# Antibody Fv variants against Escherichia coli YmgD

The binder, an antibody Fv, covered a largely helical surface of the uncharacterized Escherichia coli protein YmgD, where a patch of alanines and valines lay among charged and amide side chains. All structures and outcomes here were computed, so the verdicts reflect predicted interfaces and not measured affinities.

Target sequence: QDYNIKNGLPSETYITCAEANEMAKTDSAQVAEIVAVMGNASVASRDLKIEQSPELSAKVVEKLNQVCAKDPQMLLITAIDDTMRAIGKK

Starting design: VH: QVQLQESGPGLVKPSQTLSLTCSFSGFSLWNLFSSVGWIRQPSGKGLEWLAHILGDDWNLYNPSLKSRLTISKDTSKNQVSLKITSVTAADTAVYFCAHMNNFDGLEEYWGQGTLVTVSS VL: DIQMTQSTSSLSASVGDRVTITCRASQSIDGDLNWYQQKPGKAVKLLIYYADVLQSGVPSRFSGSGSGTDYTLTISSLQQEDFATYFCQQKDFSPYTFGQGTKLEIK

Binder residues carry H: (heavy chain) or L: (light chain), and unprefixed residues belong to the target. Numbering is sequential along each chain. Each variant was built on and compared with the working design, the best up to that point.

Variant 1. Changing H:phenylalanine 33 to serine in CDR-H1 left predicted binding unchanged. The ring had rested against Ala20, Asn21, Ala24 and Val31, whereas serine hydrogen-bonded to Asn21. That bond, with rearranged contacts at H:Leu32, may have offset the lost packing. The substitution was not kept.

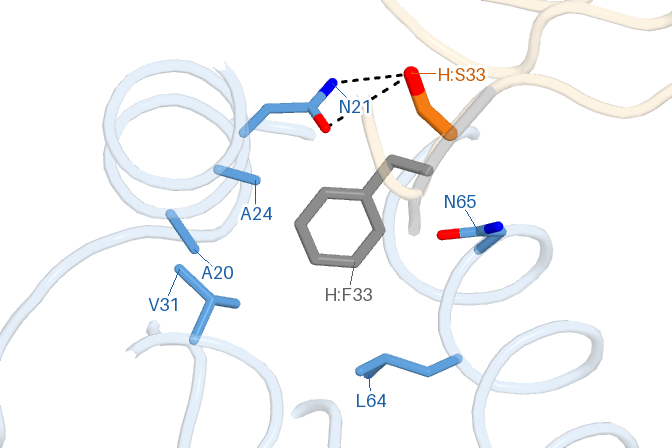
H:phenylalanine 33 (gray) to serine (orange), with target residues Ala20, Asn21, Ala24 and Val31 in blue. Each close-up shows one of several predicted models, with close polar atoms joined by dashes; the text counts only contacts that most of the models share.

Variant 2. With H:phenylalanine 33 to leucine, computed binding went down. Leucine kept Ala20, Ala24 and Val31 and made a backbone hydrogen bond to Asn65, but lost Asn21, while H:Leu32 slipped off Val31 and Val61. Since phenylalanine and serine both engaged Asn21, hydrophobicity alone seemed insufficient here. Phenylalanine stayed.

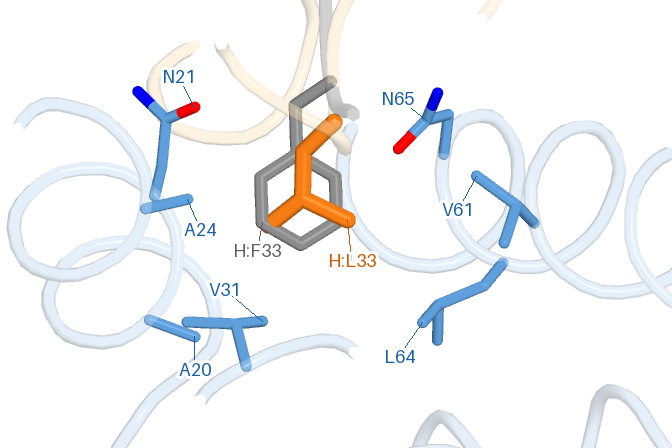
H:phenylalanine 33 to leucine, with Ala20, Asn21, Ala24, Val31 and Asn65.

Variant 3. H:leucine 32 to serine, also in CDR-H1, was predicted to make little difference. Leucine had covered Ser28, Val31, Ala32 and Val61, with a backbone hydrogen bond to Ser28, while the small serine only grazed the surface. New contacts from H:Trp30 to Lys25 and H:Asn31 to Ser28 perhaps compensated. Leucine was retained.

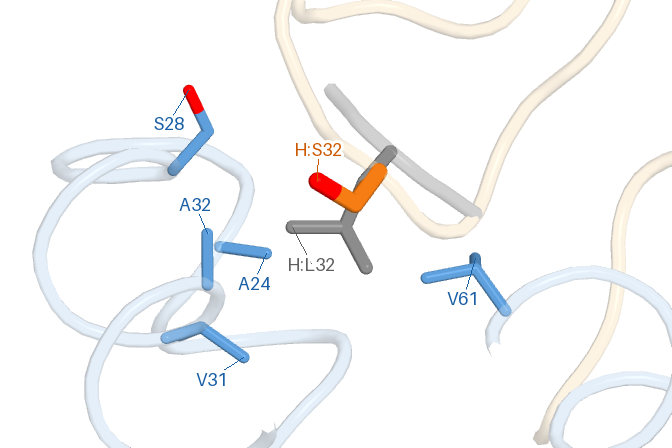
H:leucine 32 to serine, with Ser28, Val31, Ala32 and Val61.

Variant 4. Pairing H:asparagine 31 to phenylalanine in CDR-H1 with H:tryptophan 58 to phenylalanine in CDR-H2 kept computed binding level. H:Asn31 had touched Ala24, and its replacement spread over Ser28, Val31, Ala32, Val35 and Val61. H:Phe58 kept Ser57 and added Ala32 and Val61. However, the binder shifted and H:Leu32 left Ser28 and Val31, suggesting that one nonpolar group had merely displaced another. Neither substitution was kept.

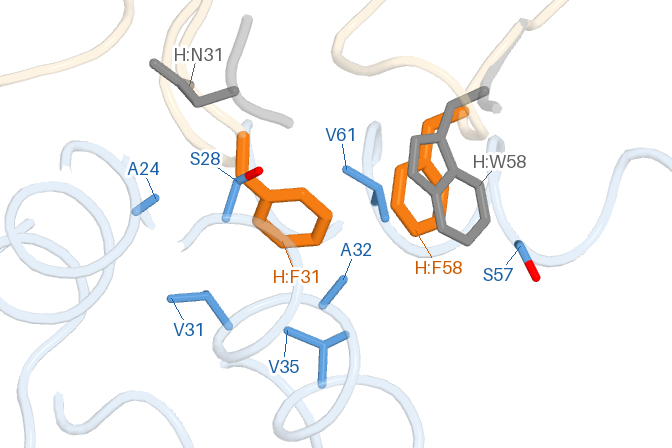
H:asparagine 31 to phenylalanine and H:tryptophan 58 to phenylalanine, with Ala24, Val31, Ala32, Ser57 and Val61.

Variant 5. After L:lysine 91 to threonine in CDR-L3, predicted binding was unchanged. Both residues hydrogen-bonded to Gln66 through their backbone, which may explain why the positive charge was dispensable. Lysine remained.

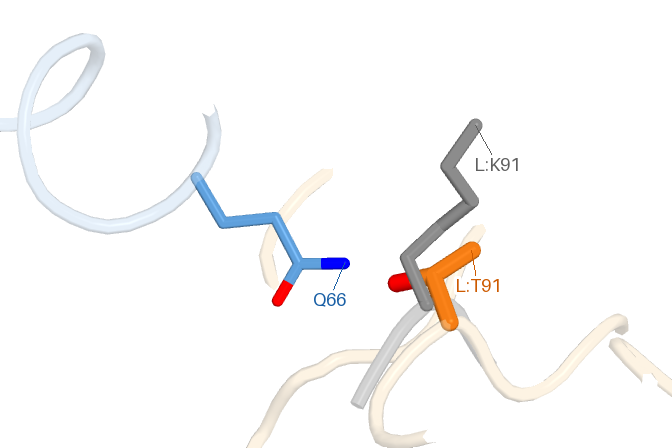
L:lysine 91 to threonine, with Gln66.

Variant 6. L:phenylalanine 93 to isoleucine in CDR-L3 was expected to reduce affinity and was set aside. The ring had lain against Ile87 and Lys90, but isoleucine held only Lys90, plausibly because the branched side chain had less reach. Contacts in CDR-H1 also changed, so the cause may not have been purely local.

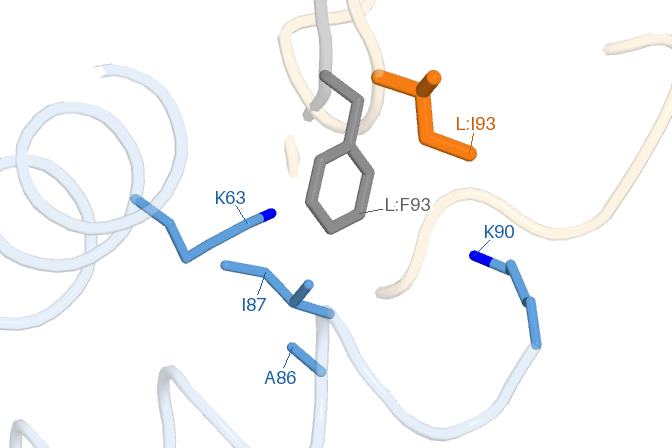
L:phenylalanine 93 to isoleucine, with Lys63, Ala86, Ile87 and Lys90.

Variant 7. With L:phenylalanine 93 to tyrosine, computed binding held steady. Packing against Ile87 and Lys90 gave way to a hydrogen bond with the Ala86 backbone, and the binder shifted on the target. An aromatic residue thus appeared to suit this position better than isoleucine, although the shift clouded the comparison. Phenylalanine was retained.

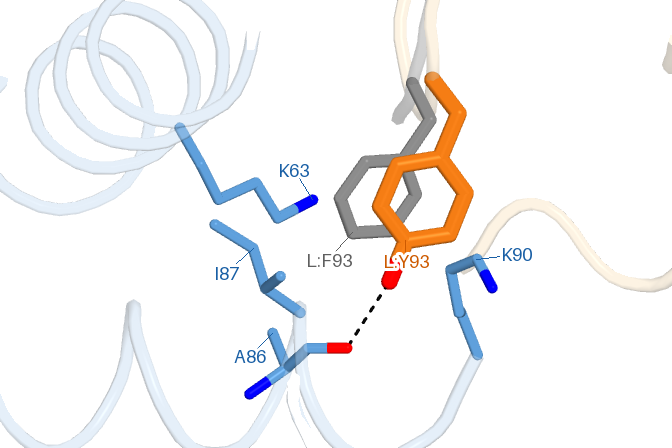
L:phenylalanine 93 to tyrosine, with Lys63, Ala86, Ile87 and Lys90.

Variant 8. H:tryptophan 58 to aspartate left the modelled interface about as good as before. Aspartate preserved the contact with Ser57, added a hydrogen bond to it and touched Ala58. A small hydrogen-bond acceptor could apparently stand in for the large ring beside this serine. It was not carried forward.

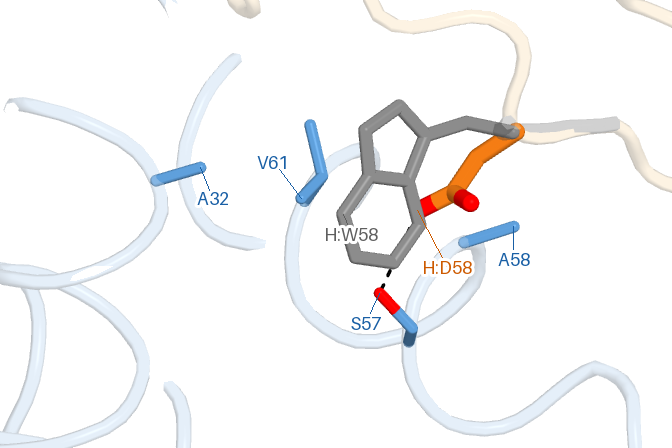
H:tryptophan 58 to aspartate, with Ala32, Ser57, Ala58 and Val61.

Variant 9. H:asparagine 59 to lysine in CDR-H2 was predicted to improve binding and entered the working design. Both residues only brushed Glu55 and Ala58, so direct contacts did not explain the gain. Longer-range attraction between lysine and the acidic Glu55 was one possibility.

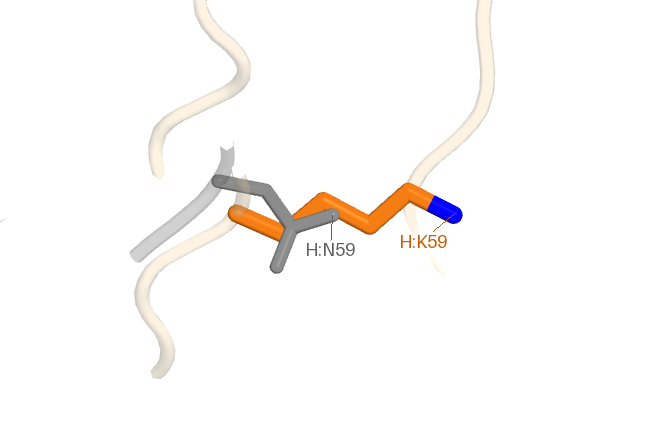
H:asparagine 59 to lysine, with no target residue near enough to draw.

Variant 10. Combining H:leucine 106 to valine in CDR-H3 with L:lysine 91 to aspartate left predicted binding unchanged. Valine, like leucine, scarcely reached Ala69. L:Asp91 made a backbone hydrogen bond to Gln66, which lysine only skimmed in this working design, and H:Leu60 added contacts with Ala58 and Glu62. These brought no net benefit, and neither substitution was kept.

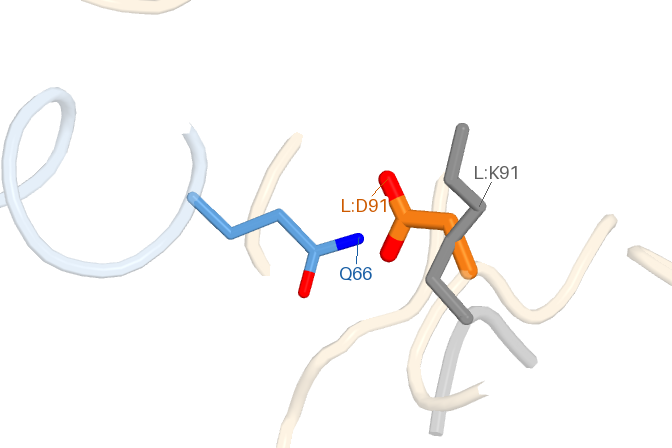
L:lysine 91 to aspartate, with Gln66.

Variant 11. L:lysine 91 to aspartate alone also left computed binding level and was not adopted. The backbone bond to Gln66 again replaced a glancing contact. Comparison with variant 10 suggested that H:Val106 had been roughly neutral too, with no opposing effects hidden in the pair.

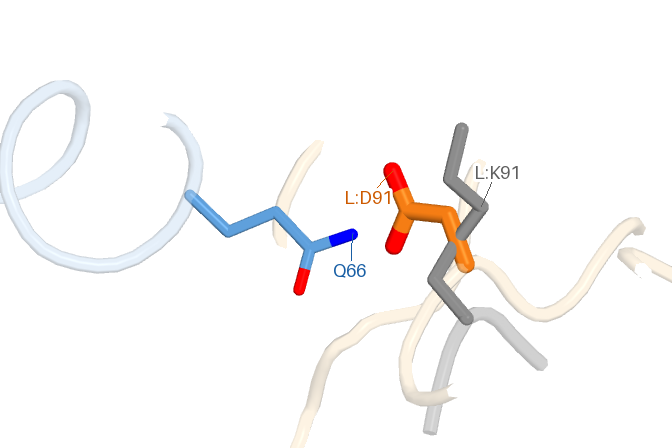
L:lysine 91 to aspartate, beside Gln66.

Variant 12. With H:lysine 59 to methionine, predicted binding was probably reduced, and lysine stayed. Methionine, similar in length but uncharged, made equally marginal contact with Glu55 and Ala58. Taken with the asparagine result, this was consistent with a benefit from positive charge, though CDR-H1 also lost packing against Val31 and Ala32.

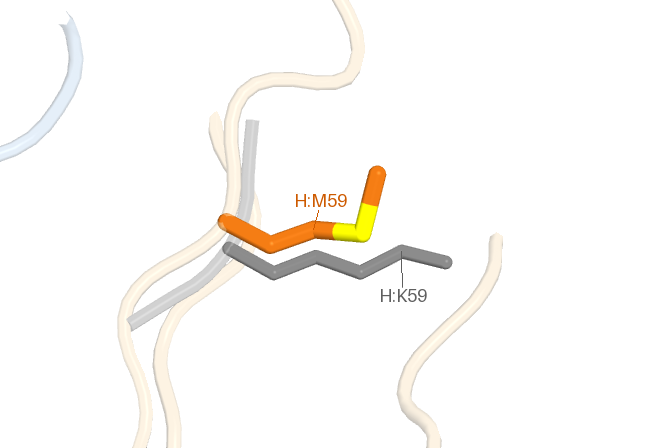
H:lysine 59 to methionine, with no target residue near enough to draw.

Variant 13. On changing H:phenylalanine 103 to asparagine in CDR-H3, computed binding went up. The ring had sat against Cys17, Asn21, Asn65 and Cys68, whereas asparagine hydrogen-bonded to Lys25. Neighbouring H:Asn102 gained a backbone hydrogen bond to Asn21 and contact with Ala69. The smaller, polar residue may have let the loop settle better against these polar side chains. It joined the working design.

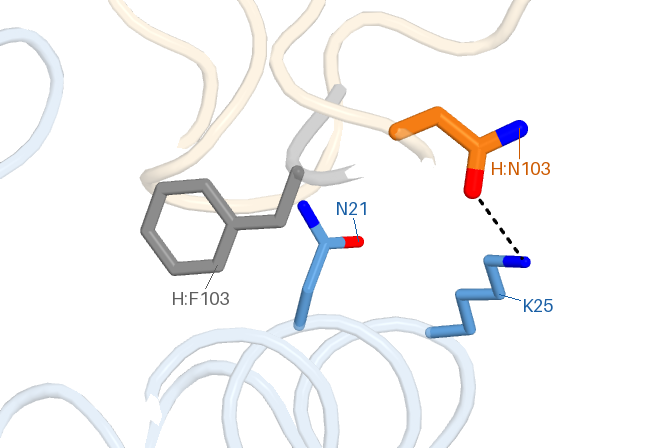
H:phenylalanine 103 to asparagine, with Asn21 and Lys25, and the previous binder superimposed on the new pose.

Variant 14. L:serine 28 to tyrosine in CDR-L1 had no clear effect on predicted binding and was not kept. Serine had only just reached Lys90, and tyrosine found no stable partner, as might be expected at the rim of an interface. The bond from H:Asn103 to Lys25 also disappeared, hinting that it was not essential.

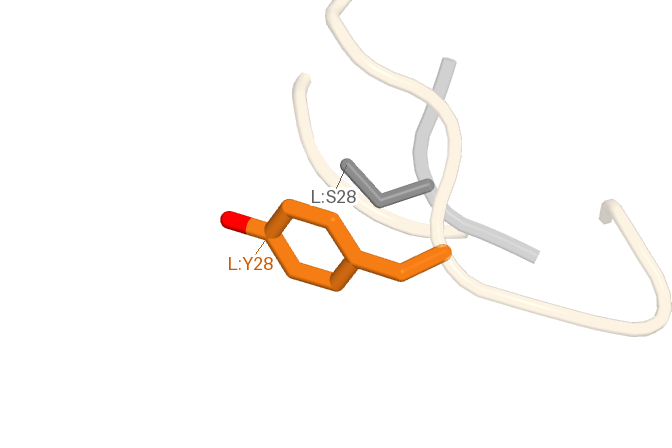
L:serine 28 to tyrosine, with no target residue near enough to draw.

Variant 15. L:lysine 91 to aspartate, now alongside H:Asn103, was predicted to impair binding and was dropped. Both residues made the backbone bond to Gln66, so local contacts offered no explanation. Elsewhere, H:Leu32 lost a backbone hydrogen bond to Asn65, while L:Tyr50 gained a hydrogen bond to Lys70. Tolerance in the earlier working design had not carried over to this one.

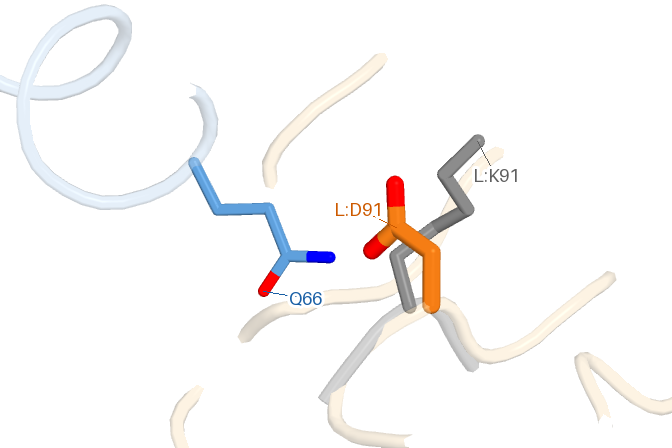
L:lysine 91 to aspartate, shown with Gln66.

Variant 16. When H:tryptophan 58 to aspartate was repeated in this working design, computed binding again stayed about the same. Tryptophan by now contacted Ser57, Ala58 and Val61. Aspartate kept the first two and hydrogen-bonded to Ser57, which perhaps balanced the loss of Val61 and of the bond from H:Asp56 to Ser28. Tryptophan remained.

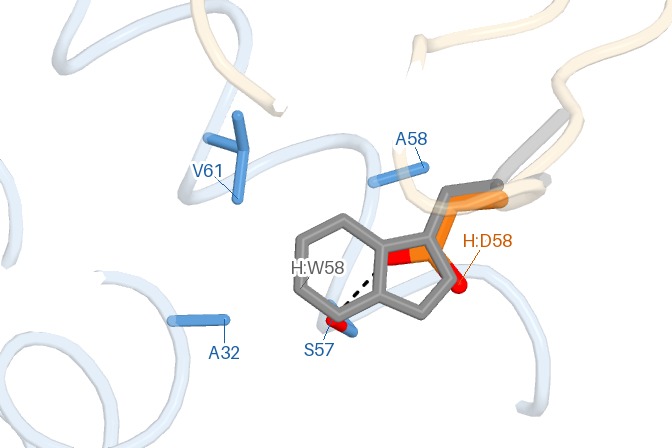
H:tryptophan 58 to aspartate, with Ala32, Ser57, Ala58 and Val61.

Variant 17. With H:glycine 105 to tryptophan in CDR-H3 and L:tyrosine 50 to glutamine in CDR-L2, the modelled interface improved, and both were kept. Glycine had hardly reached Pro72, whereas tryptophan lay against it, a common pairing of aromatic and proline rings. L:Gln50 traded tyrosine's packing against Lys70 for a hydrogen bond to Gln66 and contact with Ala69. H:Leu106 also settled onto Asn65 and Ala69, while H:Asn102 lost contacts there. Neither substitution was tested alone, so the credit could not be divided.

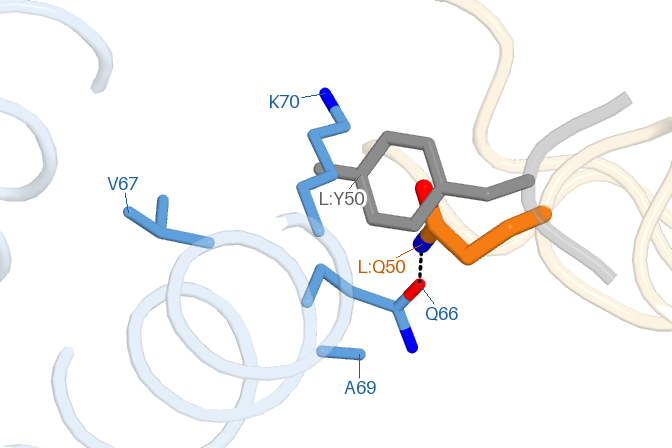
L:tyrosine 50 to glutamine, with Gln66, Val67, Ala69 and Lys70.

The best design overall was variant 17, carrying H:Lys59, H:Asn103, H:Trp105 and L:Gln50. Its predicted binding was far better than that of the starting design, and its interface was modelled with confidence.

Final design: VH: QVQLQESGPGLVKPSQTLSLTCSFSGFSLWNLFSSVGWIRQPSGKGLEWLAHILGDDWKLYNPSLKSRLTISKDTSKNQVSLKITSVTAADTAVYFCAHMNNNDWLEEYWGQGTLVTVSS VL: DIQMTQSTSSLSASVGDRVTITCRASQSIDGDLNWYQQKPGKAVKLLIYQADVLQSGVPSRFSGSGSGTDYTLTISSLQQEDFATYFCQQKDFSPYTFGQGTKLEIK

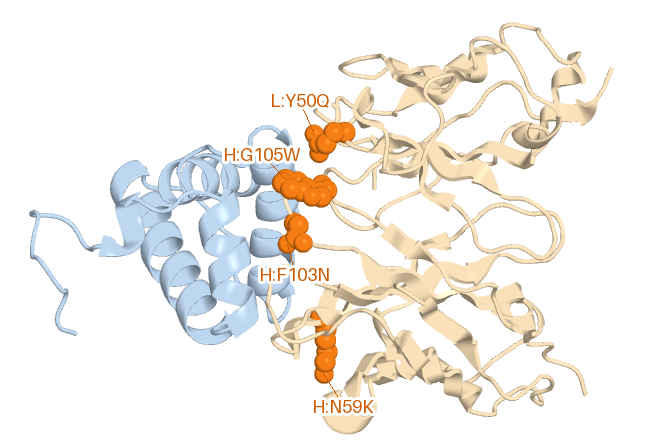
The final complex, with the target pale blue, the binder pale orange and side chains that differ from the start as orange spheres.

Overall, the predictions favored nonpolar packing combined with well-matched polar groups. H:Leu32 and H:Phe33 covered the patch around Ala24 and Val31, H:Leu54 and H:Trp58 met Ala58 and Val61, and an aromatic residue at L:93 sat by Ala86 and Ile87. Hydrogen bonds from H:His52 and L:Tyr96 engaged Glu62, while salt bridges joined H:Lys66 to Glu55, L:Asp32 to Lys63 and Lys70, and L:Asp92 to Lys63. These polar positions and H:Leu54 were never varied, so their importance was inferred from contacts alone.

The predictions also favored lysine at H:59, a small polar amide at H:103 near Asn21 and Lys25, and tryptophan at H:105 together with glutamine at L:50. They argued against leucine at H:33, isoleucine at L:93, aspartate at L:91 once H:Asn103 was present, and probably methionine at H:59. Extra aromatic bulk at L:28, or at H:31 in the pairing tested, brought no predicted gain.